Substitutions in a nanobody against peptidyl-prolyl cis-trans isomerase C

The target was peptidyl-prolyl cis-trans isomerase C, an enzyme that helps proteins fold by isomerizing the peptide bond before proline. The binder was a 121-residue nanobody. All structures and binding effects reported here were computed, and none were measured.

Target sequence: MANKVKASHILVDKHSQAEKIHDQVTKHNFSNLAKNFSTCPSRKKGGNLGEFGRGQMVKEFDKVVFAMEVGEISKPVKTKFGYHIIMRTK

Starting nanobody: QVQLVESGGGLVQAGGSLRLSCTASGYSFEELAMAWYRQAPGKERELVAAILLSGSTKYADSVKGRFTISRDNTKNTVSLQMDSLKPEDTAVYYCNAETLFKSPNGGHEFWGQGTQVTVSS

Backbone model:
């Protein structure tokens, strides 16, 4: 039961765009896709959000990332900010 | 702490225009999702317009084509241009900000104190 995770994300405005990214994303190209397509300032770090505990991120993101296995890449997750593709790295 | 300060409200005749402005401080503005809500007497607060980190916009159906939300990341402001105003647009208008990460000593969502817009016949 980890109280902290490390994750990256790609944030886009539209569900259809998120699905296209999800179809091609891998662990190895995640950073490049984030730099090219993400609307979040974290794109400058390949989508890296660093390490954080439960309750630090918005609820919908938090619920998904803490249920993911290390190395897993999520399906699109909707928040008020748009659609996230999340990769858990720890 | 995130602080939001609205301005630009007032009294205007139907068919007229107003521009609301909201200045944010205490957080990286580029990371804020910004929105305008309104609450008319006897009604629930409702979303009027939102603007995402990308600059993409969303509008309530009742204001589409008449209202325009915009943001200026160099001035840390979000604005709402309100044209072709109708009496039913009368409400207190609230600036809203939301953060992906919980802000220091706060939560994810922040509100201004509101500015009154009154549209007379």
């Amino acid at each position: 039961m980890a109280n902290k995770v490390k994750a990256s994300h790609i944030l886009v405005d539209k569900h259809s765009q998120a699905e296209k990214i999800h179809d091609q994303v891998t662990k190895h190209n995640f950073s490049n896709l984030a730099k090219n397509f993400s609307t979040c300032p974290s794109r400058k770090k390949g989508g890296n959000l660093g390490e954080f505990g439960r309750g630090q991120m918005v609820k919908e993101f938090d619920k998904v990332v803490f249920a993911m296995e290390v190395g897993e890449i999520s399906k699109p997750v909707k928040t008020k900010f748009g659609y996230h593709i999340i990769m858990r790295t720890k | 702490q995130v602080q939001l300060v609205e301005s630009g409200g007032g009294l205007v005749q139907a068919g007229g225009s107003l521009r609301l402005s909201c200045t944010a401080s205490g957080y990286s503005f580029e990371e804020l999702a910004m929105a305008w809500y309104r609450q008319a007497p006897g009604k629930e607060r409702e979303l009027v317009a939102a603007i995402l980190l990308s600059g993409s916009t969303k509008y309530a159906d009742s204001v589409k084509g008449r209202f325009t939300i915009s943001r200026d990341n160099t001035k840390n402001t979000v604005s709402l241009q309100m044209d072709s105003l109708k009496p039913e647009d009368t409400a207190v208008y609230y600036c809203n900000a939301e953060t992906l990460f919980k802000s220091p000593n706060g939560g994810h969502e922040f509100w201004g104190q509101g500015t009154q817009v009154t549209v007379s016949s």

The site on the target included a hydrophobic patch (L49, F52, M57, V58 and F81), bordered by Q56 and K80, along with D13 and the stretch from T39 to P41. Numbering ran sequentially along each chain, without an antibody numbering scheme. Every substitution was in the nanobody, and each variant was made from and compared with the running best, initially the starting design.

The first variant was E98R, in CDR3, where the glutamate had packed against target K80 and formed a salt bridge with it. The modelled interaction got stronger, and R98 was kept. The arginine put a like charge near K80, but lay against both K80 and F81, while nanobody L53 gained contact with target C40. The added packing may have outweighed the lost salt bridge.

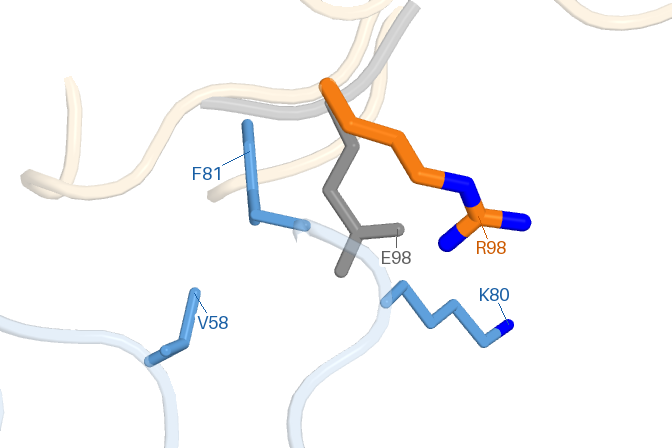
E98R beside target V58, K80 and F81, with the old side chain in gray, the new one in orange and target residues in blue. The close-ups each come from a single predicted structure, whose polar contacts are dashed; the description keeps to bonds found in a majority of the models.

T99F changed the next CDR3 residue, which had only grazed target V58 and F81. It was predicted to diminish binding sharply and was dropped. No reliable pose emerged, so any reason was tentative, but the large ring may have disturbed the shape of the loop.

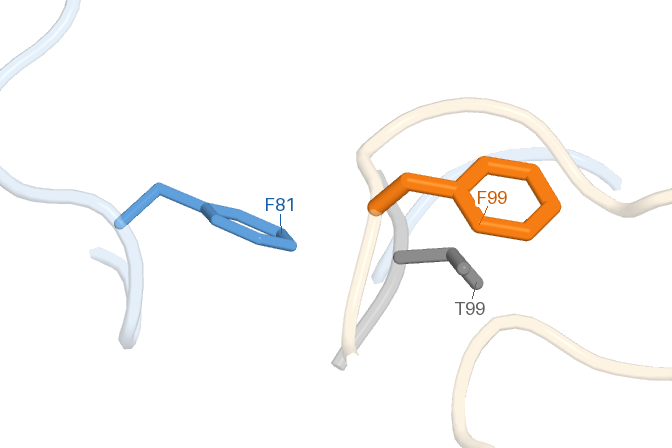
T99F near target F81.

In CDR2, S54F replaced a serine that hydrogen-bonded to target D13 and rested against T39. The modelled interaction became much weaker, so serine stayed. Phenylalanine still touched T39 but could not form the hydrogen bond, and its bulk probably suited this polar spot poorly.

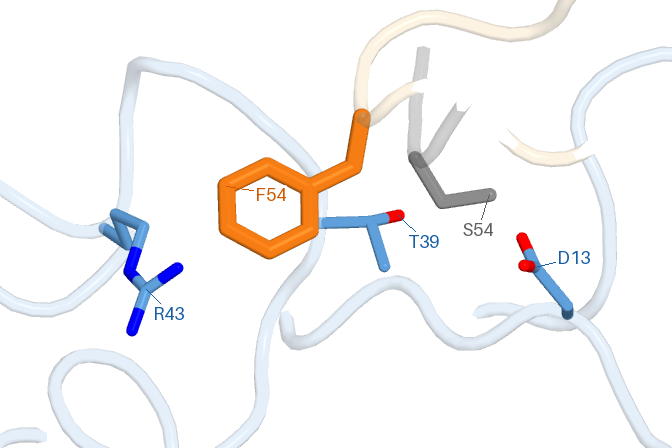
S54F with target D13, T39 and R43.

A33V enlarged a CDR1 side chain that sat against target F81. This was predicted to boost binding, and V33 joined R98 in the running best. Valine kept the F81 contact, and nanobody L100 gained packing against target V58 and H84. The two extra methyl groups likely filled space beside the aromatic ring and helped seat CDR3.

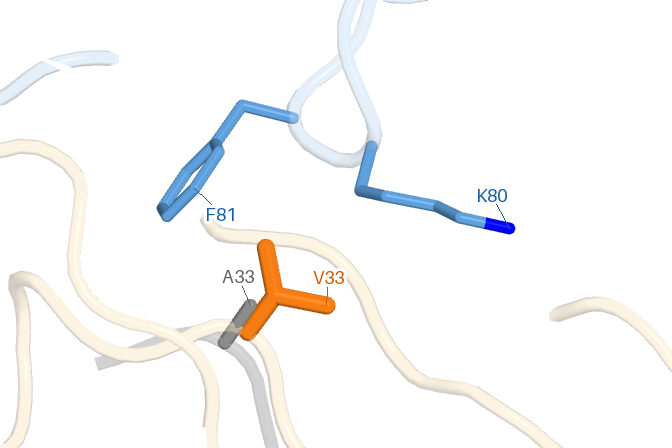
A33V beside target K80 and F81.

Also in CDR1, E31M replaced a glutamate lying against target P41. Predicted binding was essentially unchanged, and the running best stood. Methionine reached C40 as well as P41, but nanobody L100 lost its contact with target H84, so gain and loss may have cancelled.

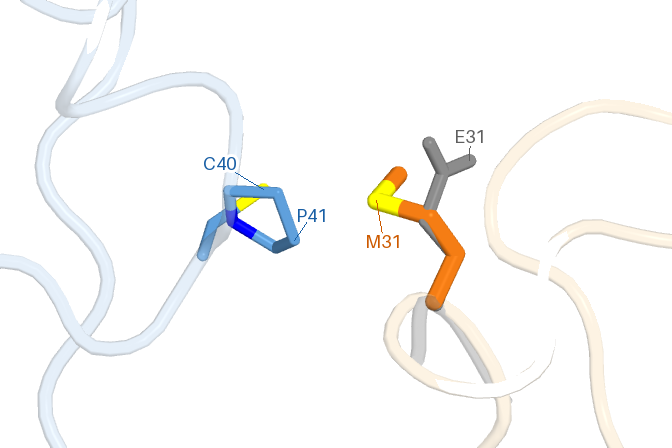
E31M with target C40 and P41.

K102F altered a CDR3 lysine that packed against target Q56 and shared a backbone-to-backbone hydrogen bond with it. The modelled interaction got far weaker, and the variant was set aside. Without a trustworthy pose, there were no contacts to explain why.

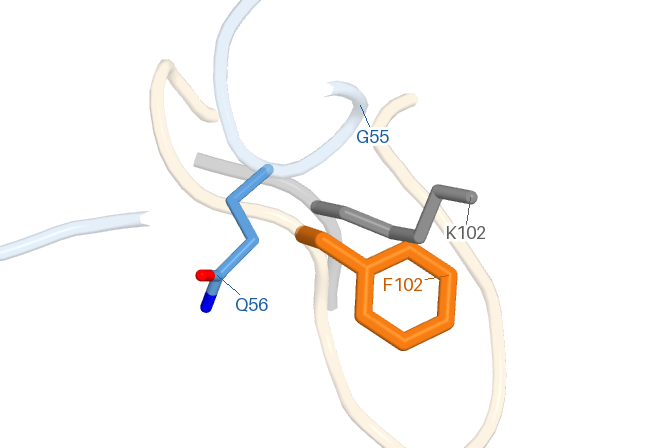
K102F near target G55 and Q56.

K102D put a short acidic side chain at the same Q56-facing position. It too was predicted to diminish binding greatly, and lysine remained. Aspartate preserved the backbone bond and the packing, so the contacts did not account for the loss. Together, the two variants suggested that lysine's positive charge or long, flexible chain mattered.

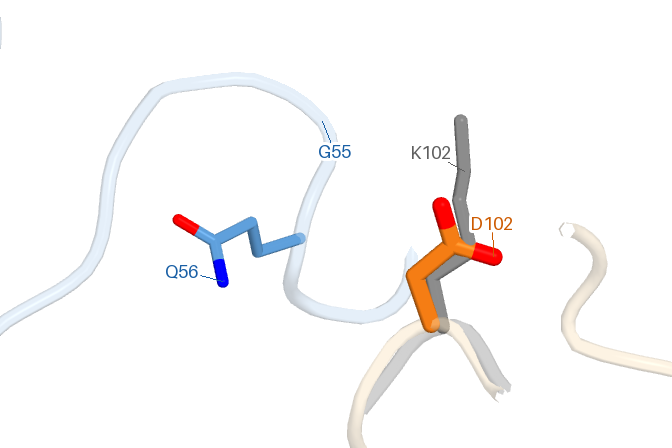
K102D near target G55 and Q56.

S54T added a methyl group to the serine that met target D13 and T39. Predicted binding fell steeply, and the substitution was discarded. Threonine kept both contacts, and nanobody S56 even gained packing against D13. The contacts offered no explanation, though a branched side chain may have strained the CDR2 turn.

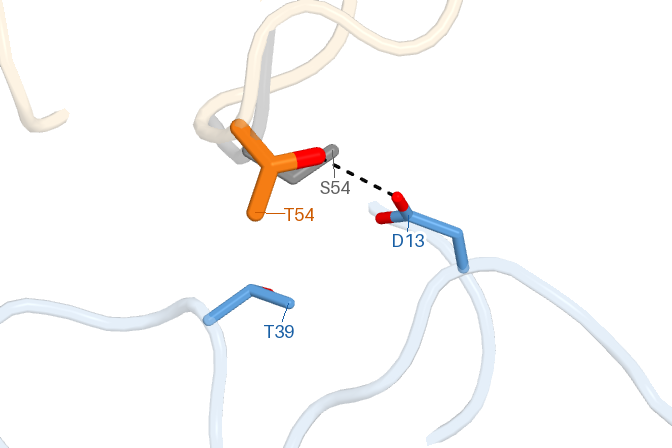
S54T with target D13 and T39.

S54N offered those same two target residues an amide. The modelled interaction weakened, though less severely, and S54 was again retained. Asparagine also hydrogen-bonded to D13 and touched T39. With all three larger replacements faring worse, the position seemed to need serine's small size as well as a hydrogen-bond donor.

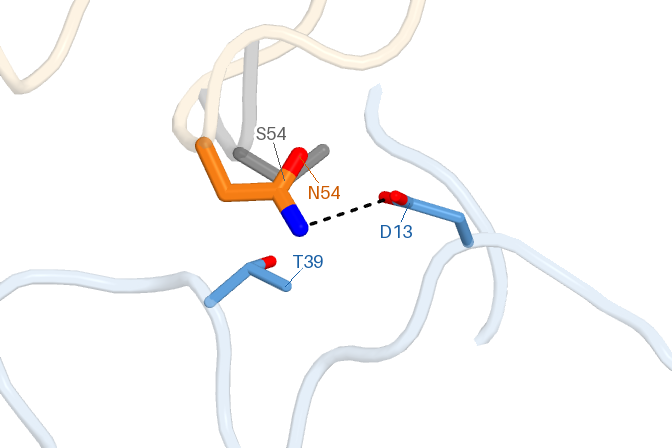
S54N with target D13 and T39.

E31M+S56Y combined a change at the glutamate on target P41 with one at a CDR2 serine that hydrogen-bonded to target D13. The pair was predicted to boost binding, and both were carried forward with V33 and R98. M31 again covered C40 and P41, and nanobody L100 again lost target H84. Y56 gave up the hydrogen bond and instead lay against D13 and K14. Since E31M alone had been neutral, the gain probably came from the broad surface of the tyrosine, although S56Y was never tried by itself.

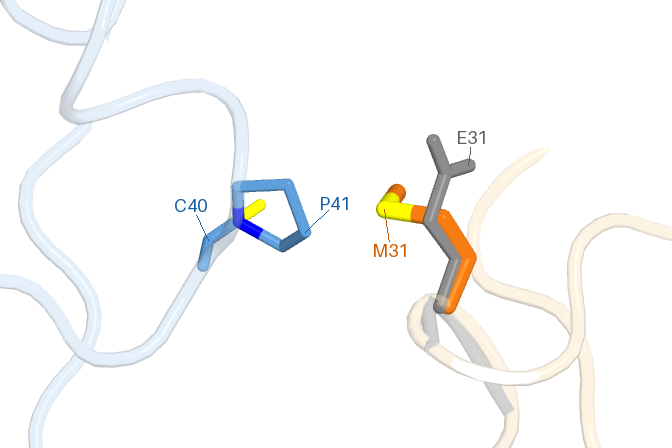
The E31M substitution of the pair, with target C40 and P41.

L100I+K102N changed two CDR3 residues. L100 had nestled against target M57, V58 and F81 and made a backbone hydrogen bond with V58, while K102 held Q56. The modelled interaction was much weaker, and neither substitution was kept. No dependable pose was found. Branching close to the backbone at position 100 or losing the lysine could have been responsible, and the effects could not be separated.

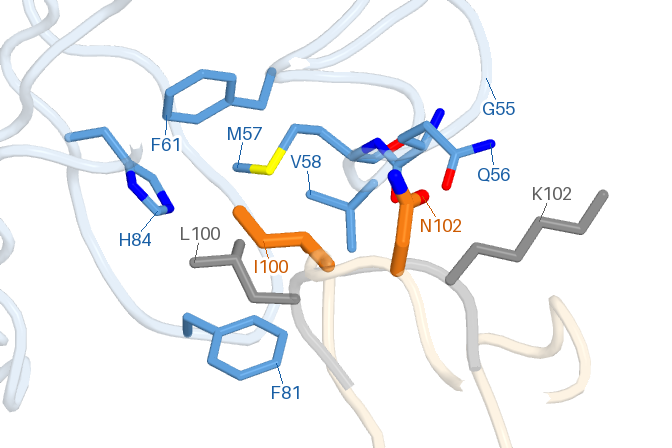
L100I+K102N laid onto the earlier design's pose, with target G55, Q56, M57, V58, F61, F81 and H84.

L52F replaced a CDR2 leucine that touched target D13. A large drop in binding was predicted, so leucine stayed. The new ring contacted target F81 instead of D13, and may have crowded a region already occupied by nanobody V33 and L53.

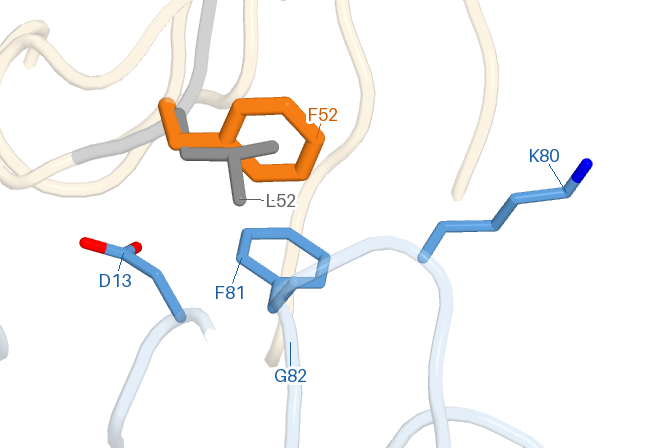
L52F with target D13, K80, F81 and G82.

L52Y tried a hydroxyl-bearing ring in place of the same leucine beside D13. The modelled interaction again got far weaker, and the running best was unchanged. This variant had no credible pose, but both results were consistent with too little room for an aromatic side chain.

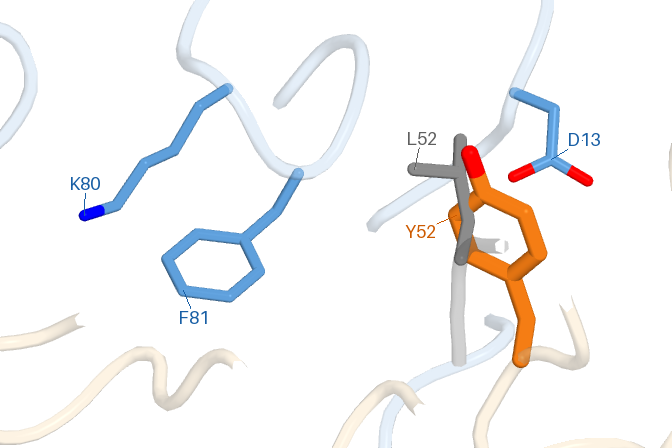
L52Y with target D13, K80 and F81.

M31V+S54K replaced the methionine on target C40 and P41 and the serine on D13 and T39. It was predicted to diminish binding markedly and was not kept. The nanobody adopted a different pose, with V31 against target N32 and L33, and K54 hydrogen-bonded to the backbone of D23 while touching Q24 and T26. Lysine's size fitted the earlier pattern at position 54, but neither substitution was tested alone.

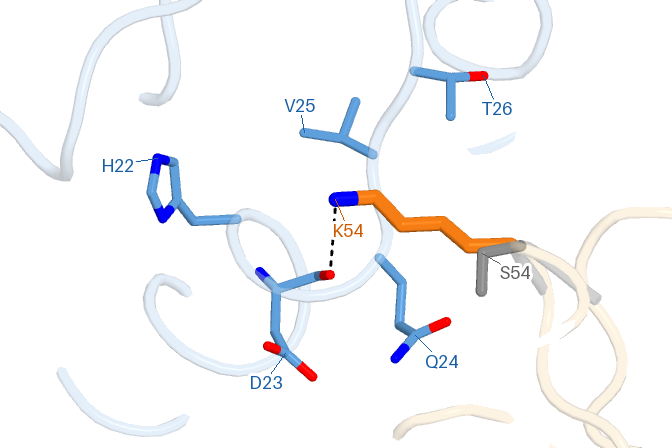
S54K with the old binder laid onto the new pose, showing target H22, D23, Q24, V25 and T26.

L52F+L100F put rings in place of the leucine beside target D13 and the leucine on M57, V58 and F81. The modelled interaction weakened greatly, no reliable pose remained, and both leucines were retained. L52F had already caused a large predicted loss alone, so this said little about phenylalanine at position 100.

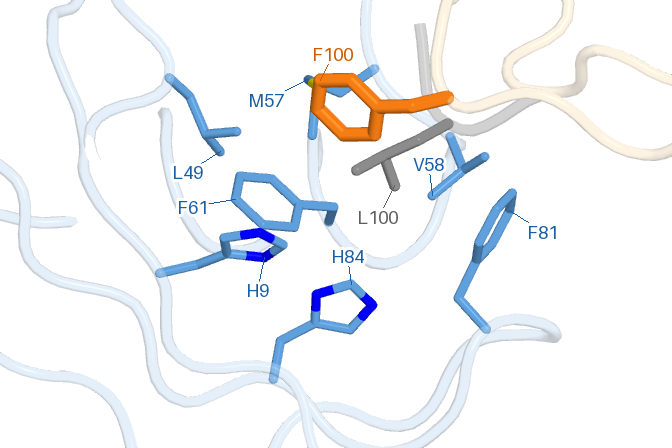
L100F with the variant laid onto the earlier design's pose, showing target H9, L49, M57, V58, F61, F81 and H84.

T99E placed a charge at the threonine that lightly brushed target V58 and F81. It was predicted to diminish binding substantially and was dropped. As with T99F, the pose was too uncertain to interpret. The compact, branched threonine may have supported the CDR3 conformation despite its scant contact with the target.

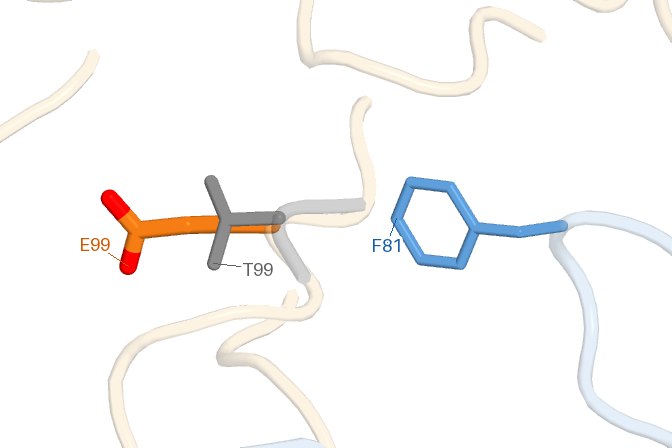
T99E laid onto the earlier design's pose, near target F81.

The overall best design carried E31M+A33V+S56Y+E98R. Its modelled interaction was far stronger than that of the starting nanobody, and its interface was predicted with confidence.

Final nanobody: QVQLVESGGGLVQAGGSLRLSCTASGYSFEMLVMAWYRQAPGKERELVAAILLSGYTKYADSVKGRFTISRDNTKNTVSLQMDSLKPEDTAVYYCNARTLFKSPNGGHEFWGQGTQVTVSS

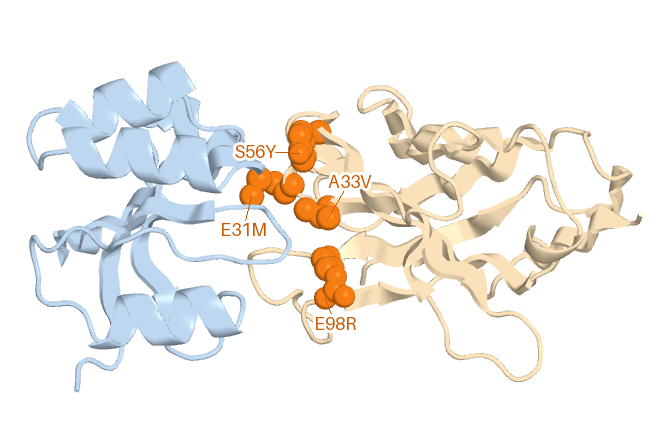
The whole final complex, with the target in pale blue, the nanobody in pale orange and the side chains that differ from the start as orange spheres.

The predictions favored a binder that covered the target's hydrophobic patch with CDR3. Nanobody L100 and H108 lay on M57 and V58, and F101 on target L49, F52, Q56 and M57, although F101 and H108 were never varied. Backbone hydrogen bonds from L100 to V58 and from K102 to Q56 anchored the loop. Around target F81, the preferred side chains were valine at 33 and arginine at 98, even at the cost of a salt bridge to K80. Around target D13, they were leucine at 52, a small hydrogen-bonding serine at 54 and probably tyrosine at 56. Position 31, beside target P41, accepted either glutamate or methionine.

The predictions argued against aromatic rings at 52, larger side chains at 54, and phenylalanine or an acidic residue in place of T99 or K102. Keeping the same contacts did not guarantee the same predicted binding, and the favored designs added packing while leaving the L100 to K102 segment intact.